The target is a nitroreductase domain-containing protein from Erysipelotrichaceae, or possibly one domain of it.

Target sequence: MNKEALQLIYQRRSIREFKQDQITNEQLDAVLKAGVLAPSAMNEQTPVIVAVQSQIYRDAVVELKSLGSDKDPFYGAPTIVIVFVPKRRYAALENAVAAQMNMMNAATAAGLASCWVHMPKEIFNQMEGKQLMYAWGLPDNMISVSAMAIGYQAGETPEMPERKKDYIIRV

Starting nanobody, numbered sequentially along the chain: EVQLVESGGGLVQAGESLRLSCAASGSISSLGWIGWYRQPPGKQREGVAAINSSDRAYYAESVKGRFAISKANAKNTVYLQMNSLRPEDTAVYYCKVDRRGDEYWGQGTQVTVSS

Backbone model:
Amino acid sequence: MNKEALQLIYQRRSIREFKQDQITNEQLDAVLKAGVLAPSAMNEQTPVIVAVQSQIYRDAVVELKSLGSDKDPFYGAPTIVIVFVPKRRYAALENAVAAQMNMMNAATAAGLASCWVHMPKEIFNQMEGKQLMYAWGLPDNMISVSAMAIGYQAGETPEMPERKKDYIIRV
Amino acid sequence: EVQLVESGGGLVQAGESLRLSCAASGSISSLGWIGWYRQPPGKQREGVAAINSSDRAYYAESVKGRFAISKANAKNTVYLQMNSLRPEDTAVYYCKVDRRGDEYWGQGTQVTVSS
């Protein structure tokens, strides 16, 4: 059993404090490759993964998610990754979350911190969201499912919350 | 195909103003995201400002309060008003449109700010 590989999966935590330094292209490529290699229903490969590193585009995404709040929903992280899927496609939401979870584990393996950020399906259905999708080349039938903040960790790693005892049934 | 032509660059003294223009070959109201980028000498190209079709403007921190992006849909033109110019603003300035996953760039206009 490869204990080092398992330890990377076990130690991944949601990190909500990030340094401002941008991650390297090699680190981002490793994370994105993990998303591309995630399984999908019938191997249809329906997710589209958008990496946002432009400060101007990042600010626009923050505005869509925050709805006028001053709080940055991505915790100041210098990179945002957003997973889009086509509406009304079998298992499309499951495909997106599989890709994102694989990317979050890859981020830990690449020496990065990450945090899952929920994206309501309708956030990019707003006019400004549709304009971003148009600029990025996404079809109108795409919806956002999930996003992740990625960067170098600032602050302390939070303790893993206690797990309930009834997670597992063996038969 | 989108064609973009920048104009308005030049040599100015610190503290002066310039107005850059970007004329587009198509309707700018249908282009989505239009922005200005700059490449300082020996440095990477960086984003300066962008405007969407709802007239919402976005700025790099280094230019907030000094630069203003605007558009005139009837003239198919996007402007960058650059006030209180500094030597650090010296760069080639490019207009860019992101449309349907493609990038369209102008040829650039030189802005030089002397002390």

All structures and binding effects described here are computed, and none has been measured.

## Design 1: binder position 98

Changing D to T at position 98, in CDR3, gives a much poorer predicted binder than the starting design. The binder's D98 hydrogen bonds to the target's Y57 and rests against its A135. With threonine, the complex cannot be modelled reliably, so its contacts are unknown. A carboxylate is a good acceptor for a tyrosine hydroxyl, and this pairing may help anchor the loop.

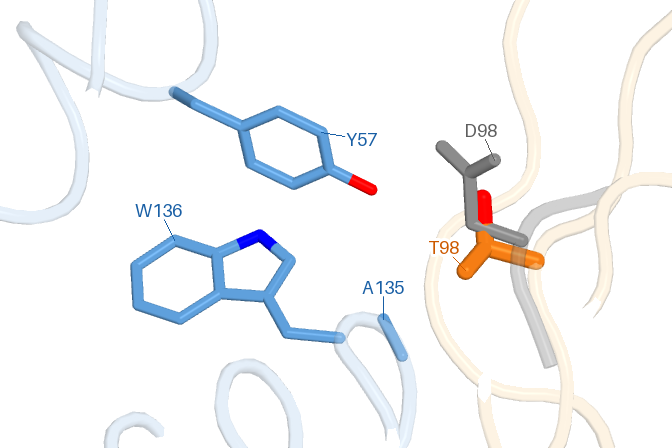
D to T at position 98, laid onto the earlier design's pose, with the old side chain in gray, the new one in orange and target residues Y57, A135 and W136 in blue. Throughout, dashed lines are the polar contacts of just the one model drawn; a bond that most other predictions lack is treated as absent in the text.

## Design 2: binder position 100

With R to Y at position 100, in CDR3, predicted affinity decreases sharply. Both residues lie against the target's Y134 and form a backbone-to-backbone hydrogen bond with it. These contacts do not explain the loss, although arginine's charge or flexibility may matter. The starting design remains the best design so far.

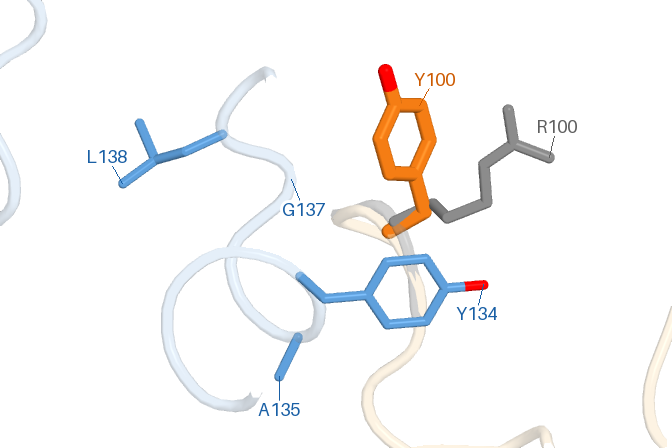
R to Y at position 100, with target residues Y134, A135, G137 and L138.

## Design 3: binder position 101

The change G to E at position 101, also in CDR3, is computed to be strongly unfavorable. The binder's G101 makes a backbone hydrogen bond to the backbone of the target's A135, near the end of a helix. The glutamate variant has no dependable placement on the target. This close approach may rely on glycine's small size or backbone freedom.

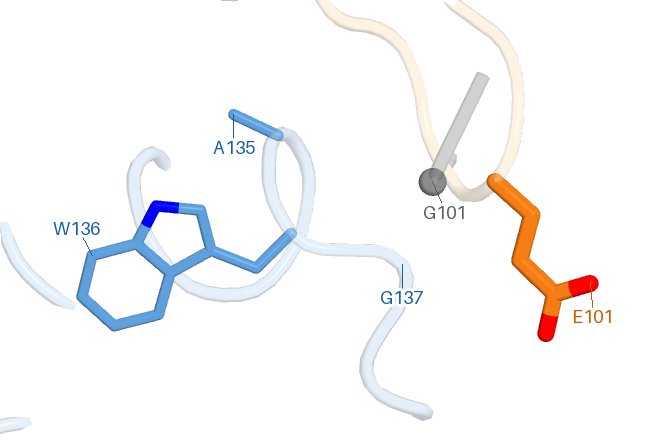
G to E at position 101, with target residues A135, W136 and G137.

## Design 4: binder position 33

W to F at position 33, in CDR1, is inferior by the score. The binder's W33 spans a largely hydrophobic helical patch formed by the target's I56, Y57, A60, Q131, L132 and A135. Phenylalanine reaches only Y57, A60 and L132, and the binder's Y58 also loses contact with the target's I56. The smaller ring probably covers too little of this surface.

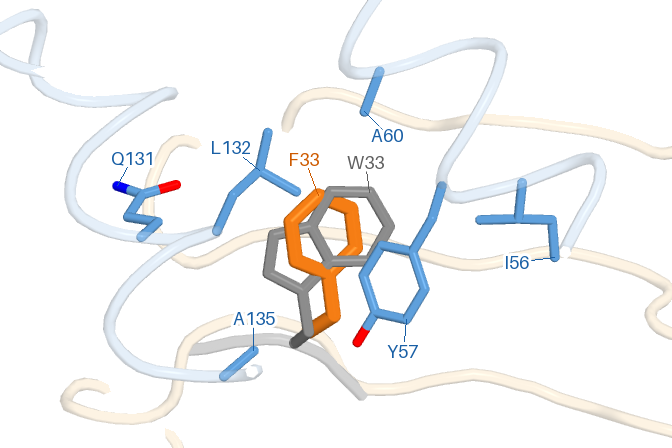
W to F at position 33, with target residues I56, Y57, A60, Q131, L132 and A135.

## Design 5: binder position 101

G to V at position 101 makes a far poorer predicted binder. No reliable pose emerges, so it is unclear whether the backbone bond that glycine makes to the target's A135 survives. Valine is uncharged, which suggests that glutamate's charge is not the whole explanation for design 3.

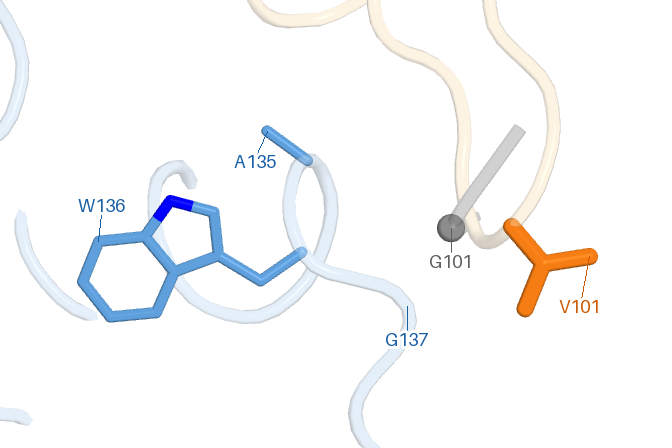
G to V at position 101, with target residues A135, W136 and G137.

## Design 6: binder position 101

Predicted affinity decreases steeply with G to T at position 101. Threonine loses the backbone bond to the target's A135 and only grazes its G137. Elsewhere, the binder's R99 loses its hydrogen bond to the target's Y134, and the binder's E61 comes near the like-charged target residue D59. A side chain branching next to the backbone seems to unsettle the loop and its surroundings.

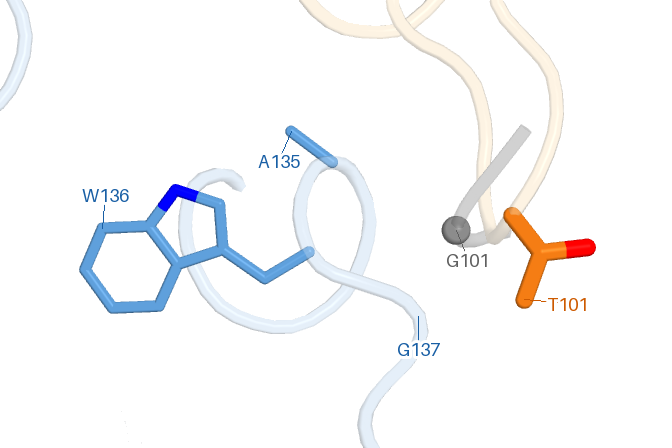
G to T at position 101, with target residues A135, W136 and G137.

## Design 7: binder position 52

N to L at position 52, in CDR2, gives a better predicted binder. Asparagine contacts the target's Q131, whereas leucine lies against both E128 and Q131, plausibly using the nonpolar stems of these polar residues. The binder's S54 now meets the target's M127 and hydrogen bonds to E128 and Q131.

There are losses too: the binder's W33 gives up the target's Q131 and A135, and the binder's Y58 gives up I56. Closer seating of CDR2 on this helix appears to outweigh them. L52 is carried forward in the new best design so far.

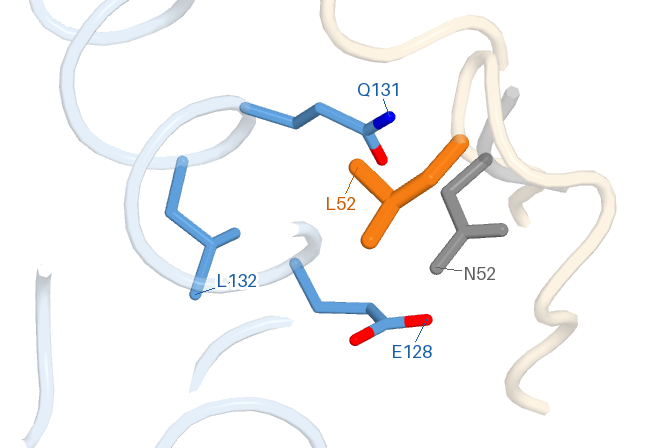
N to L at position 52, with target residues E128, Q131 and L132.

## Design 8: binder position 53

On the L52 background, S to H at position 53 is computed to be unfavorable. Serine makes only marginal contact with the target's Q131, while the histidine variant forms a backbone hydrogen bond to it. The contacts therefore do not account for the decline, and a gained bond need not mean a gain overall.

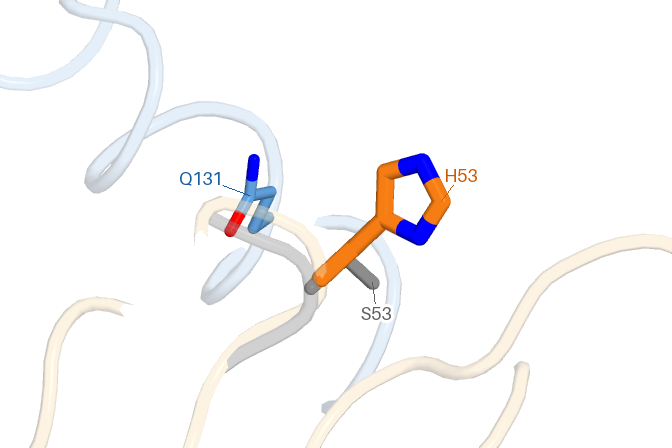
S to H at position 53, with target residue Q131.

## Design 9: binder position 100

R to Y at position 100, now combined with L52, is far inferior by the score. Tyrosine preserves the packing and backbone bond with the target's Y134, but lacks a further hydrogen bond that arginine makes to it in this background. The binder's R99 also loses its bond to Y134. These losses may contribute, but design 2 fares badly without them, which points to a preference for arginine that the contacts only partly capture.

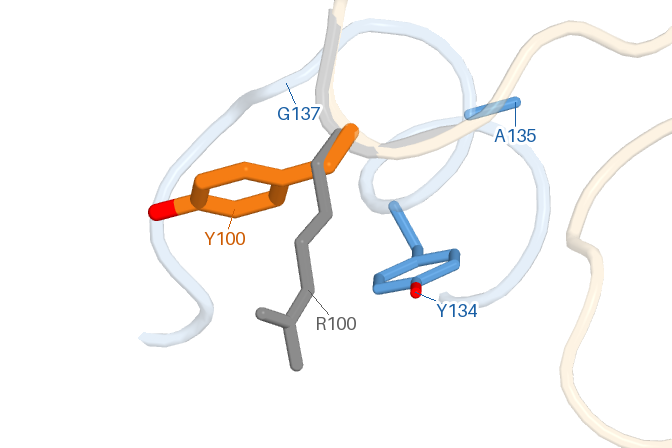
R to Y at position 100, with target residues Y134, A135 and G137.

## Design 10: binder position 54

Predicted affinity decreases with S to L at position 54, in CDR2. Serine sits against the target's M127 and hydrogen bonds to E128 and Q131. Leucine touches M127 and Q131 but makes none of those bonds, and the binder's R56 no longer packs against the target's E63. The site seems to suit a small polar residue better than added hydrophobic bulk.

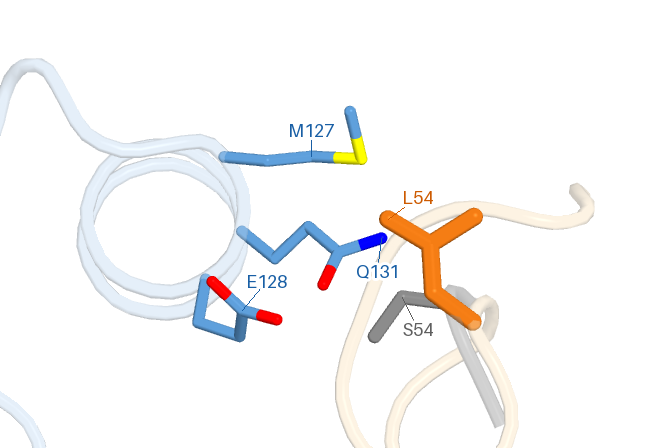
S to L at position 54, with target residues M127, E128 and Q131.

## Design 11: binder position 30

S to T at position 30, in CDR1, leaves predicted affinity essentially unchanged. Serine has a backbone hydrogen bond to the target's Y134, which threonine only brushes. That bond apparently contributes little, and the best design so far keeps S30.

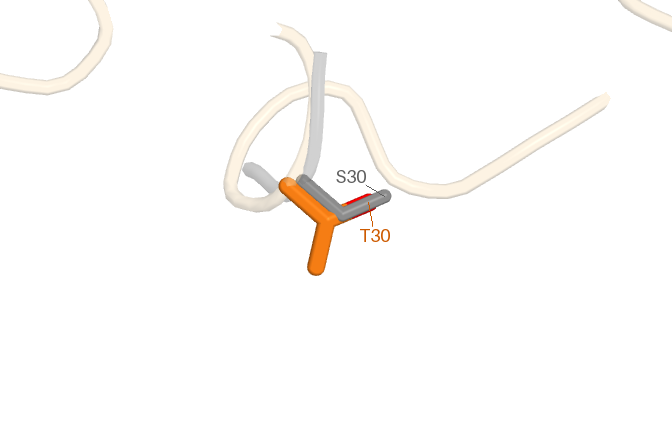
S to T at position 30, with no target residue close enough to be drawn.

## Design 12: binder position 98

The change D to W at position 98 is computed to be highly unfavorable. The binder's aspartate both packs against and hydrogen bonds to the target's Y57, whereas the tryptophan variant cannot be placed with confidence. Since small threonine and bulky tryptophan both fare badly, the carboxylate itself is probably important.

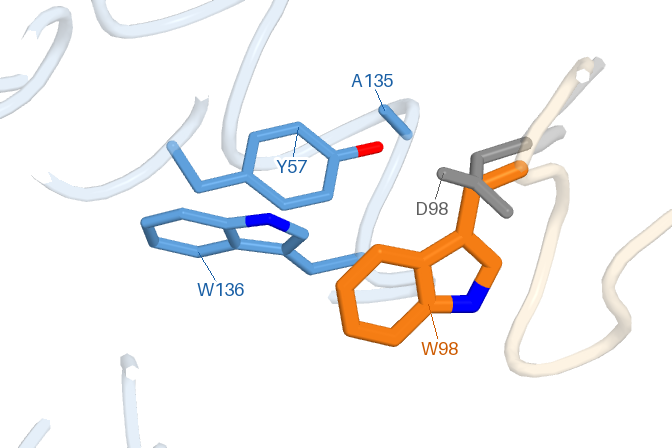
D to W at position 98, with target residues Y57, A135 and W136.

## Design 13: binder position 33

W to L at position 33 yields a poorer predicted binder. Tryptophan here covers the target's I56, Y57, A60 and L132, while leucine retains only Y57. The binder's Y58 regains contact with the target's I56, but the binder's R56 stops packing against E63. As with phenylalanine, hydrophobicity alone seems insufficient without the breadth of the indole ring.

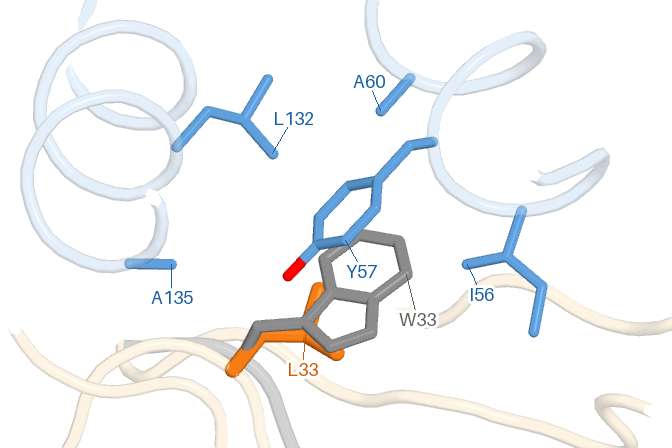
W to L at position 33, with target residues I56, Y57, A60, L132 and A135.

## Design 14: binder position 59

Y to N at position 59, in CDR2, is about level by the score. Either residue only skims the target's I56 and D59, consistent with a peripheral position where side-chain identity matters little. The change is not carried forward.

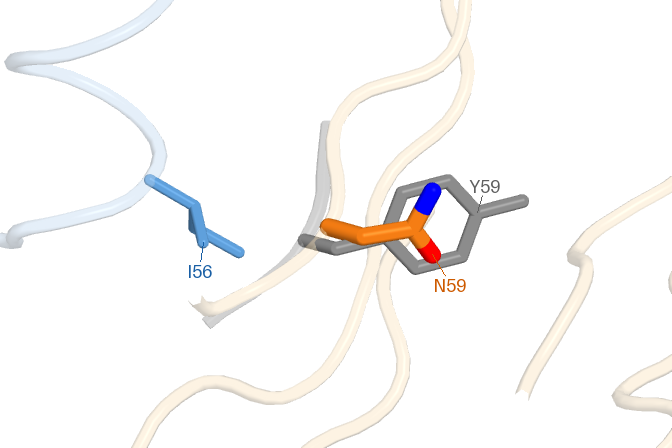
Y to N at position 59, with target residue I56.

## Design 15: binder position 58

Predicted affinity increases with Y to F at position 58, in CDR2. Tyrosine lies against the target's D59 and A60 and hydrogen bonds to its E63. Phenylalanine gives up that bond and packs against A60 and E63. An exposed hydrogen bond may offer little over solvation by water, and removing the hydroxyl may let the ring settle on the helix. F58 joins L52 in the best design so far.

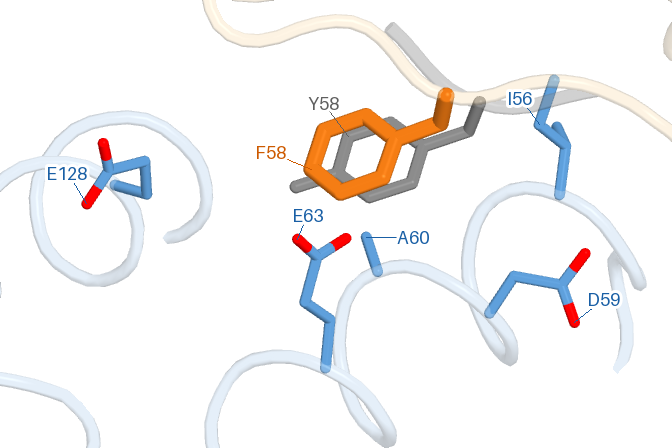
Y to F at position 58, with target residues I56, D59, A60, E63 and E128.

## Design 16: binder position 101

G to N at position 101 is inferior by the score to the design carrying L52 and F58. Asparagine preserves the backbone bond to the target's A135, so the contacts do not explain the loss. The penalty is milder than for glutamate, valine or threonine, though on a different background. This would fit a backbone shape that favors glycine, since asparagine adopts such shapes more readily than most residues.

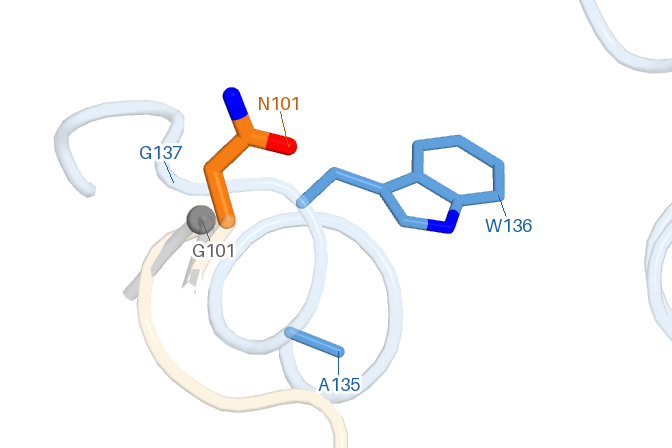
G to N at position 101, with target residues A135, W136 and G137.

## The final design and the target's preferences

The best design overall is design 15, which combines N to L at position 52 with Y to F at position 58. It is a far better predicted binder than the start, and its interface is modelled with confidence.

Final sequence: EVQLVESGGGLVQAGESLRLSCAASGSISSLGWIGWYRQPPGKQREGVAAILSSDRAFYAESVKGRFAISKANAKNTVYLQMNSLRPEDTAVYYCKVDRRGDEYWGQGTQVTVSS

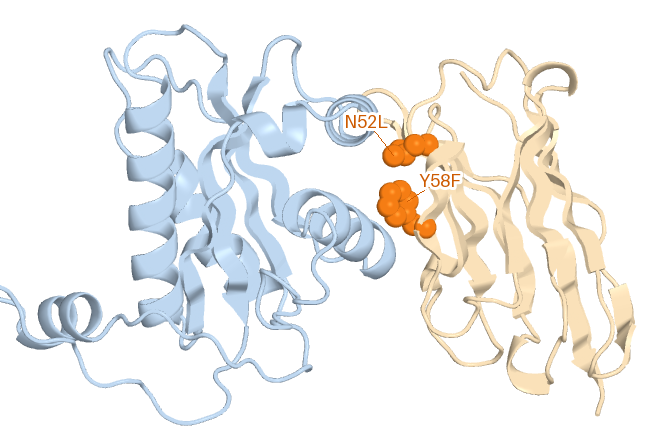
The whole final complex, with the target in pale blue, the binder in pale orange and the side chains that differ from the start as orange spheres.

The predictions favor broad hydrophobic cover on the target's helices. Binder W33 spans target I56, Y57, A60 and L132, flanked by a nonpolar ring at position 58 against A60 and E63, and leucine at position 52 against E128 and Q131. Small polar residues are preferred at binder positions 53 and 54, where both serines hydrogen bond to target Q131 in the final model. Binder R56 forms salt bridges with target E63 and E128, although no change tests its contribution.

In CDR3, the predictions favor aspartate at position 98 to pair with target Y57, and arginine at 100 and glycine at 101, whose backbones bond to the backbone of target Y134 and A135. They disfavor shrinking W33, adding bulk at 53 or 54, replacing D98, putting tyrosine at 100, or adding a side chain at 101. Binder positions 30 and 59 appear tolerant of the changes tried.